Substitutions in an antibody Fv against an Acb2/Tad1 hairpin domain-containing protein

The target is an Acb2/Tad1 hairpin domain-containing protein, or one domain of it: MTKSNGFVQVKWQDGVVTDNGVNGVQINDVLNVALERLQELNKQYPCRENSIAITKLEEAMMWQDKRTKDRVKRGVEGTYQA

The starting Fv, with heavy and light chains each numbered sequentially: VH: QVQLQESGPGLVKPSETLSLTCTVSGFPVTISAMHWVRQAPGKGLEWLGVIYFDGDKDYNTPFTSRLTISVDTSKNQFSLKLSSVTAADTAVYYCARSLSTPFRHWGQGTLVTVSS VL: EIVLTQSPDFQSVTPKEKVTITCRASQSVRIYLHWYQQKPDQSPKLLIKHISSLQSGIPSRFSGSGSGTDFTLTINSLEAEDAATYYCQQSYGAPDTFGQGTKLEIK

All structures and binding effects described here are computed predictions, not measurements.

Does light Y92T compromise predicted recognition of the target? No, modelled recognition is about the same. The substitution trades an aromatic ring in CDR-L3 for a small polar side chain. Neither version can be placed reliably on the target, so there are no contacts to compare, and the starting sequence remains the working design.

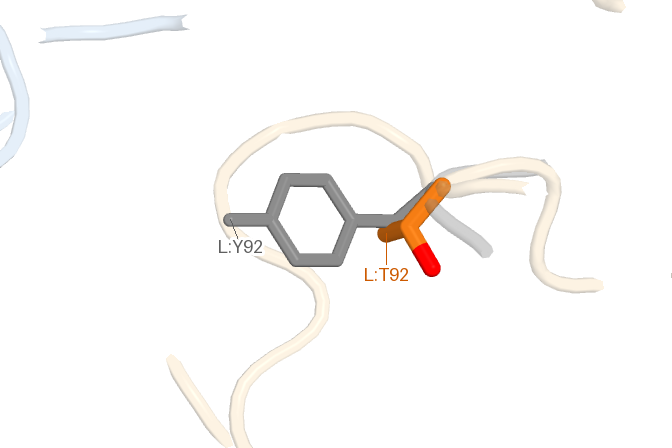
Light Y92T, with the old binder overlaid on the new pose; old side chains are gray, new ones orange and target residues, when near enough to draw, blue. Each close-up shows one of several predicted models, with close polar atoms joined by dashes; the discussion ignores those that don't recur across predictions.

Can you tell whether light H50N damages the modelled interface? It does not, as binding is predicted to hold about level. A smaller amide replaces the histidine ring in CDR-L2, but the binder's placement stays uncertain and offers no explanation. Light H50 is retained.

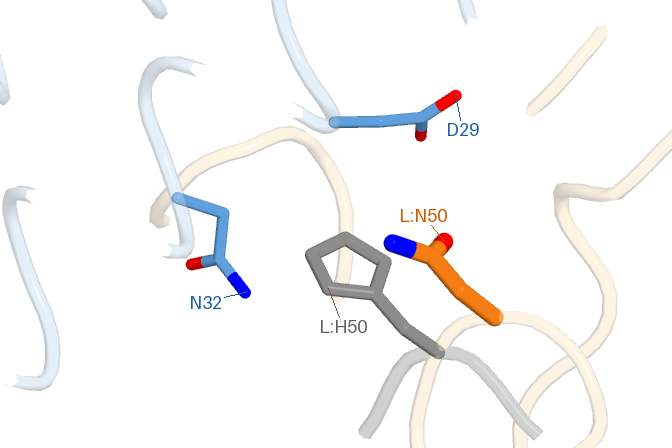
Light H50N, with target D29 and N32.

How does heavy F53I change predicted affinity for the target? It probably raises it. The binder now has a credible pose, in which this CDR-H2 isoleucine rests against target M62 and W63. These hydrophobic helix residues may accommodate a compact aliphatic side chain more easily than a phenyl ring. The substitution enters the working design.

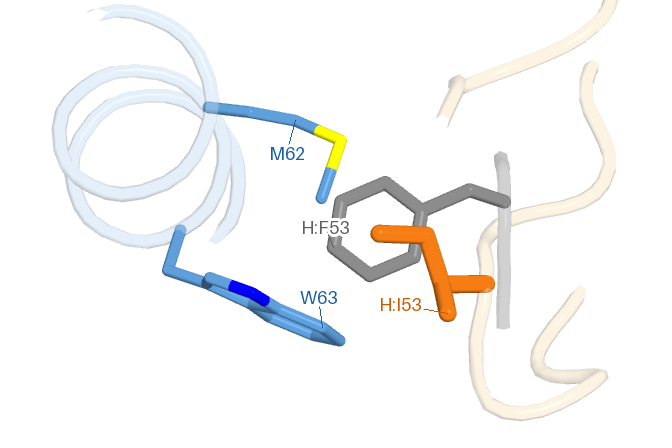
Heavy F53I, with target M62 and W63.

What is the net effect on predicted binding when the working design takes heavy I53L? There is essentially none. Leucine lies against target M62 and W63 just as isoleucine does, suggesting that the patch accepts either branching pattern. Heavy I53 stays.

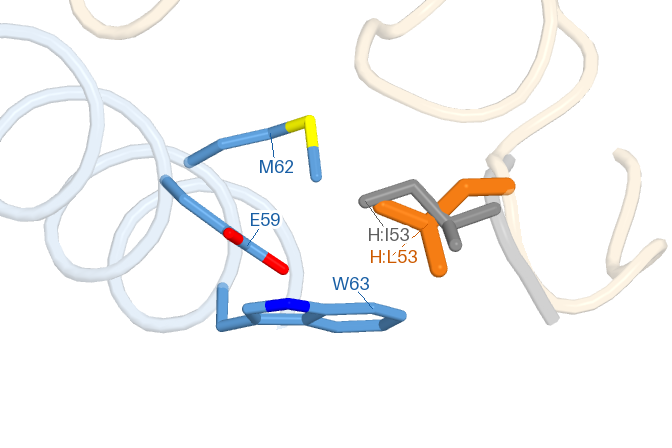
Heavy I53L, with target E59, M62 and W63.

Does heavy D56Q compromise modelled recognition? No, recognition is predicted to be largely unaffected. The CDR-H2 aspartate forms a salt bridge with target K66, whereas glutamine forms a hydrogen bond, and both lie against the lysine. One polar interaction seems to stand in for the other. The working design keeps heavy D56.

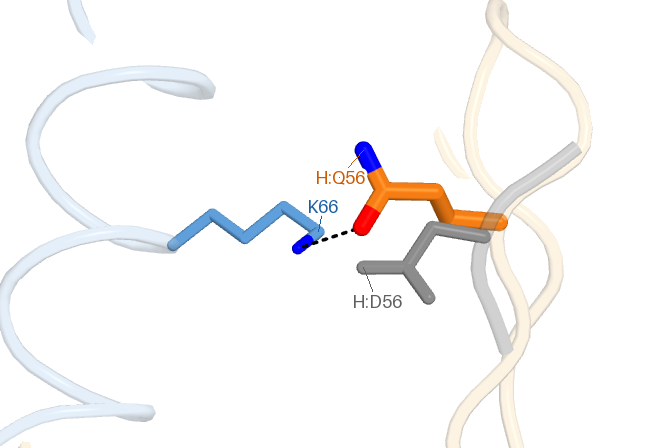
Heavy D56Q, with target K66.

Would you expect light I31S to damage the interface? No, predicted binding likely holds. Isoleucine in CDR-L1 sits against target N32, while the smaller serine only grazes target D29. New contacts elsewhere may compensate: heavy L99 meets target M62, light R30 forms a salt bridge with target E77, and light Y32 hydrogen-bonds to target D65. The substitution is not kept.

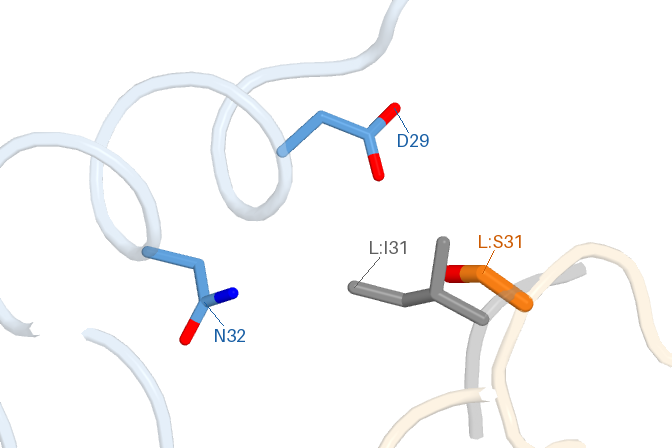
Light I31S, with target D29 and N32.

How does heavy Y52R change computed affinity? It probably lowers it a great deal. The CDR-H2 tyrosine lies against target M62 and K66, and with arginine the binder no longer has a reliable pose. Losing the ring's flat surface and bringing a positive charge near a lysine could both contribute. Heavy Y52 remains.

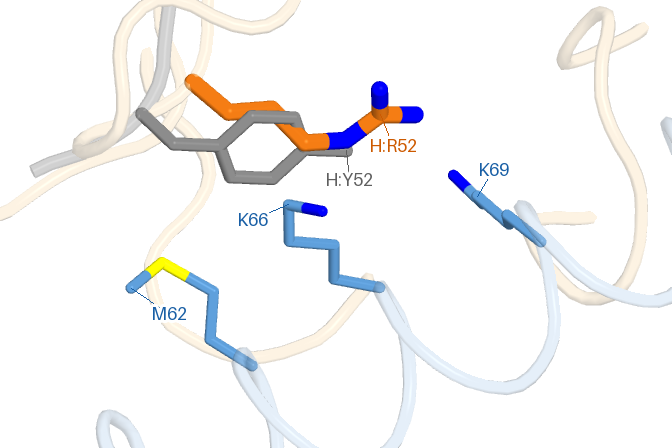
Heavy Y52R, with target M62, K66 and K69.

What is the net effect of altering the working design with heavy T101L? A net gain in binding is predicted. The CDR-H3 threonine has no consistent partner, whereas leucine rests against target D65 and K69 and makes a backbone hydrogen bond to that aspartate. Its longer, nonpolar side chain plausibly reaches the hydrocarbon portions of these charged residues.

The pose also shifts, so the gain may not be purely local. Heavy F27 meets target T55 and E58, and heavy I31 meets target E59, while heavy S100 leaves target M61 and light R30 leaves target Q26 and D29. Heavy L101 is carried forward.

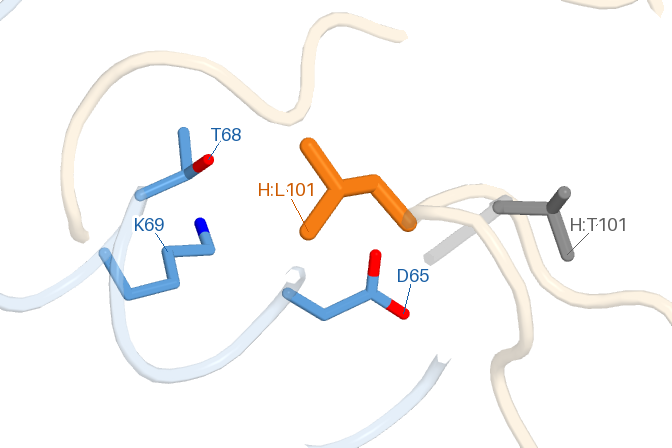
Heavy T101L, with target D65, T68 and K69 and the old binder overlaid on the new pose.

Does heavy I53L compromise predicted recognition in this shifted pose? No, modelled recognition is much the same. Isoleucine here touches target E59 and W63, and leucine keeps only the tryptophan. Heavy D54 also stops nestling against target K66. These losses appear to cost little while the tryptophan stays covered. Heavy I53 is retained.

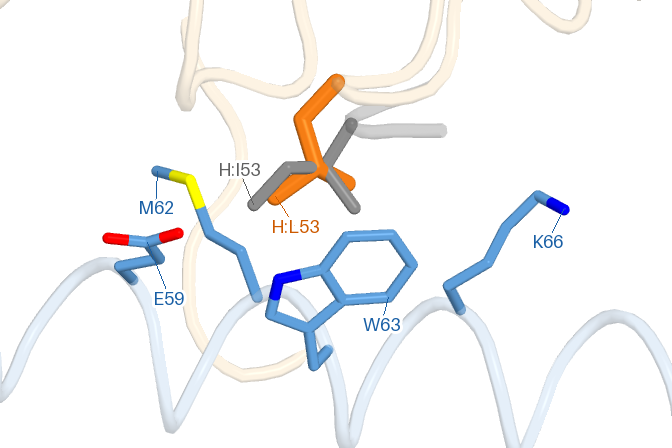
Heavy I53L, with target E59, M62, W63 and K66.

Can you tell whether heavy D54P damages the interface? It does, and binding is predicted to suffer. The CDR-H2 aspartate touches target W63 and K66 and forms a salt bridge with the lysine, despite sitting near the like charge of target D70. Proline makes no lasting contact. As the pose shifts, heavy F27 loses target T55 and E58, and heavy Y52 exchanges target K69 for M62. The missing charge pair, a constrained backbone or both may be responsible. Heavy D54 stays.

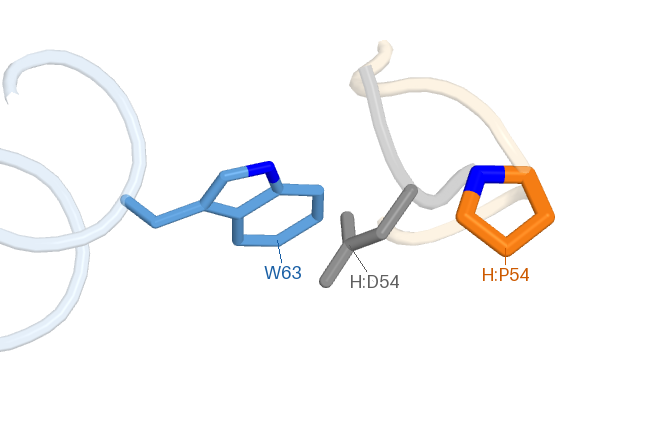
Heavy D54P, with target W63 and the old binder overlaid on the new pose.

How does heavy S100D/light I31T change predicted affinity? It probably raises it. Heavy D100 preserves the serine's backbone hydrogen bond to target D65, adds a hydrogen bond to target N28, and fits against target N28 and M61, although its charge lies near that of target D65. Light position 31 only brushes target V22 before and after. The new contacts are on the heavy chain, but this trial cannot separate the two substitutions' contributions. Both join the working design.

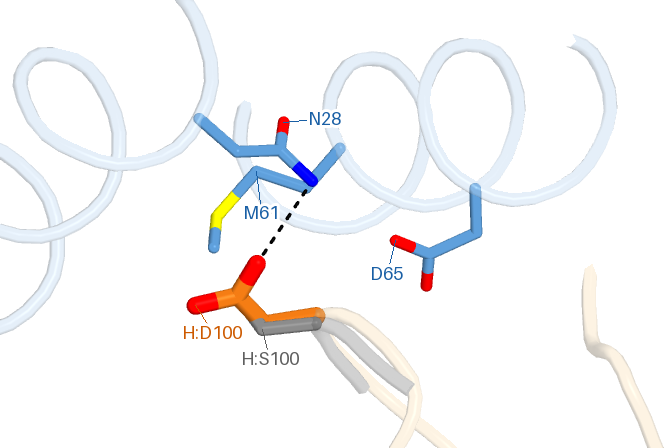
Heavy S100D, with target N28, M61 and D65.

What is the net effect when the working design takes heavy D100Y? No appreciable change in binding is predicted. Tyrosine spreads across target N28, D29, N32 and M61, hydrogen-bonds to target D29 instead of N28, and keeps the backbone bond to target D65. Light T31 also settles against target V22, and light K49 forms a salt bridge with target E36. The contacts do not explain why this broader interface brings no gain. Heavy D100 remains.

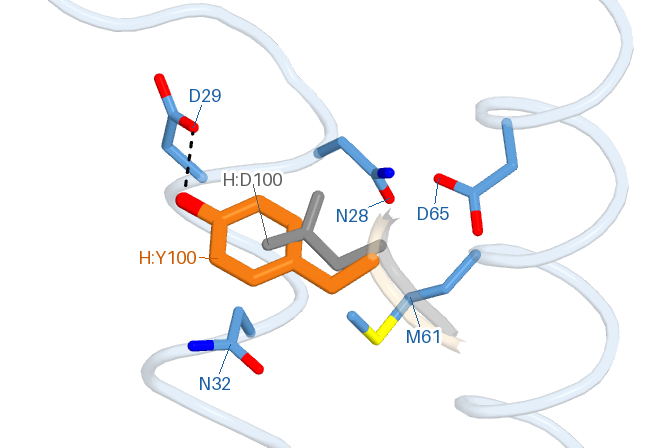
Heavy D100Y, with target N28, D29, N32, M61 and D65.

Does heavy I53L compromise modelled recognition with heavy D100 and light T31 in place? No, predicted recognition is essentially unaffected. Either isomer rests on target W63, which apparently matters more than the close fit between heavy D54 and target K66 that is again lost. The working design keeps isoleucine.

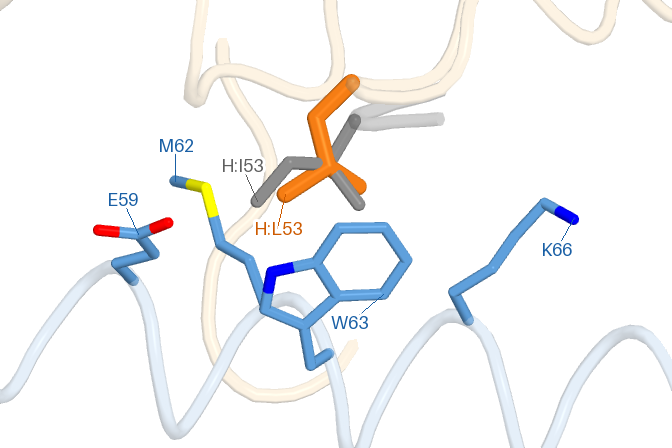
Heavy I53L, with target E59, M62, W63 and K66.

Would you expect heavy A33F to damage the interface? No, it likely benefits predicted binding. The CDR-H1 alanine scarcely reaches target M62, while phenylalanine covers target M62, D65 and K66, probably filling unused space along the helix. Heavy I31 gains contact with target T55, and heavy I53 with target M62 and K66, although heavy D56 no longer fits closely against that lysine. Heavy F33 is adopted.

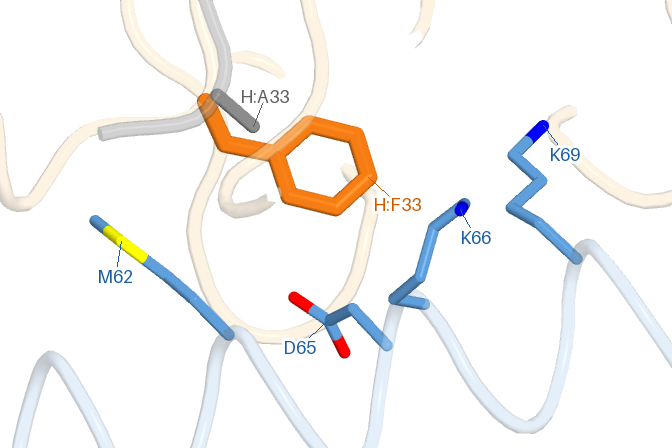
Heavy A33F, with target M62, D65, K66 and K69.

How does light Y32R change modelled affinity? It probably lowers it sharply. The CDR-L1 tyrosine leans on target T68 and hydrogen-bonds to target E77, while arginine only skims both. Opposite charge alone seems unable to replace a well-placed ring and hydroxyl. Farther away, heavy I31 loses target T55, and heavy I53 and D54 lose their close fit with target K66. Light Y32 stays.

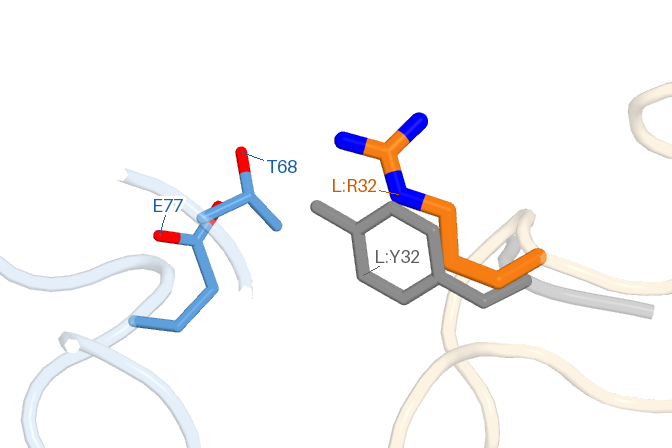
Light Y32R, with target T68 and E77.

What is the net effect of altering the working design with light K49N? A large net loss in binding is predicted. This framework lysine only grazes target N32, and asparagine has no stable partner, so direct contacts do not explain the size of the loss. The effect may be indirect, since heavy I31 leaves target T55, heavy I53 leaves target K66, and light R30 loses its hydrogen bond to the backbone of target E77. Light K49 is retained.

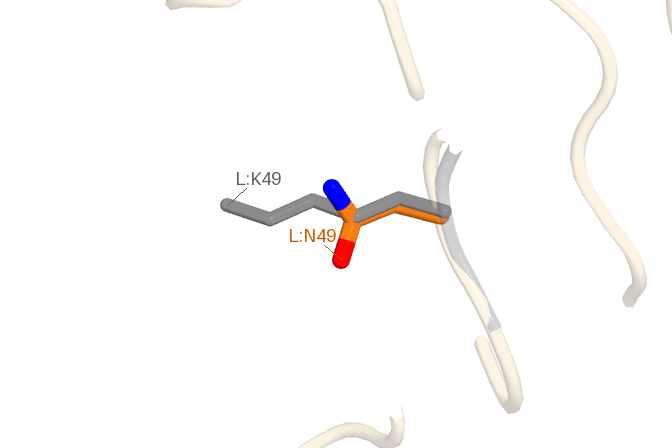
Light K49N, with the old binder overlaid on the new pose and no target residue near enough to draw.

Does heavy D54E/L99R compromise predicted recognition? Yes, modelled recognition is severely compromised. Heavy E54 keeps target W63 and the salt bridge to target K66, but no longer lies snugly against the lysine. In CDR-H3, heavy L99 touches target E58, M61 and M62. Arginine gives up target M61 while adding a salt bridge to target E58 and a hydrogen bond between its backbone and that of target M62.

The pose shifts, separating heavy I31 from target T55 and E59, and heavy F33 from target D65. Light R30 gains a hydrogen bond to target Q13, and heavy D100 meets target L35 but approaches the like charge of target E58. The new bonds apparently fail to repay the disturbed fit, though neither substitution can be blamed alone. Neither is kept.

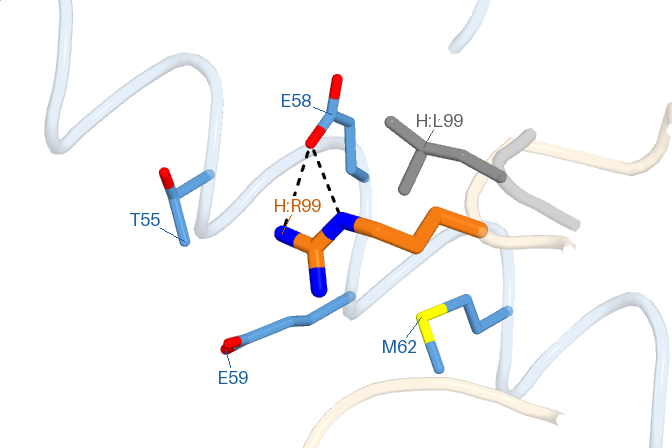
Heavy L99R, with target T55, E58, E59 and M62 and the old binder overlaid on the new pose.

The best design overall carries heavy A33F/F53I/S100D/T101L and light I31T: VH: QVQLQESGPGLVKPSETLSLTCTVSGFPVTISFMHWVRQAPGKGLEWLGVIYIDGDKDYNTPFTSRLTISVDTSKNQFSLKLSSVTAADTAVYYCARSLDLPFRHWGQGTLVTVSS VL: EIVLTQSPDFQSVTPKEKVTITCRASQSVRTYLHWYQQKPDQSPKLLIKHISSLQSGIPSRFSGSGSGTDFTLTINSLEAEDAATYYCQQSYGAPDTFGQGTKLEIK

It is predicted to bind far better than the starting design, with moderate confidence in its modelled interface.

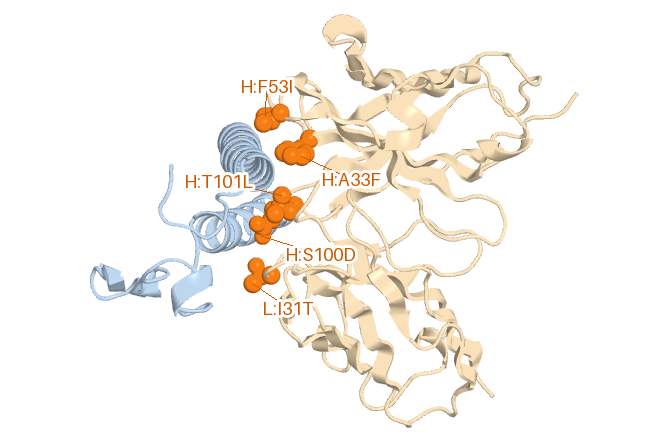
The final complex, with the target pale blue, the binder pale orange and side chains that differ from the start as orange spheres.

The predictions favor a binder that covers the target's helical stretch from T55 to K73 with aliphatic and aromatic side chains. Heavy position 53 suits isoleucine or leucine against target W63, while aromatic rings at heavy 33 and 52 together cover target M62, D65, K66 and K69. Leucine is favored over threonine at heavy 101, and heavy L99 lies over target E58, M61 and M62. Heavy 100 accepts aspartate or tyrosine, both preserving the backbone bond to target D65.

Around this core, the favored design meets the target's lysines with acids: heavy D54 and D56 pair with target K66, light D96 with target K69, and heavy D58 with target K73. Glutamine also serves at heavy 56, while the last two pairs, like that of heavy R97 with target E58, are untested. On the light chain, the predictions favor keeping Y32 against target T68 and E77, and keeping K49 despite its slight contact. They argue against arginine in place of heavy Y52 or light Y32, proline at heavy 54, asparagine at light 49, and the heavy D54E/L99R combination.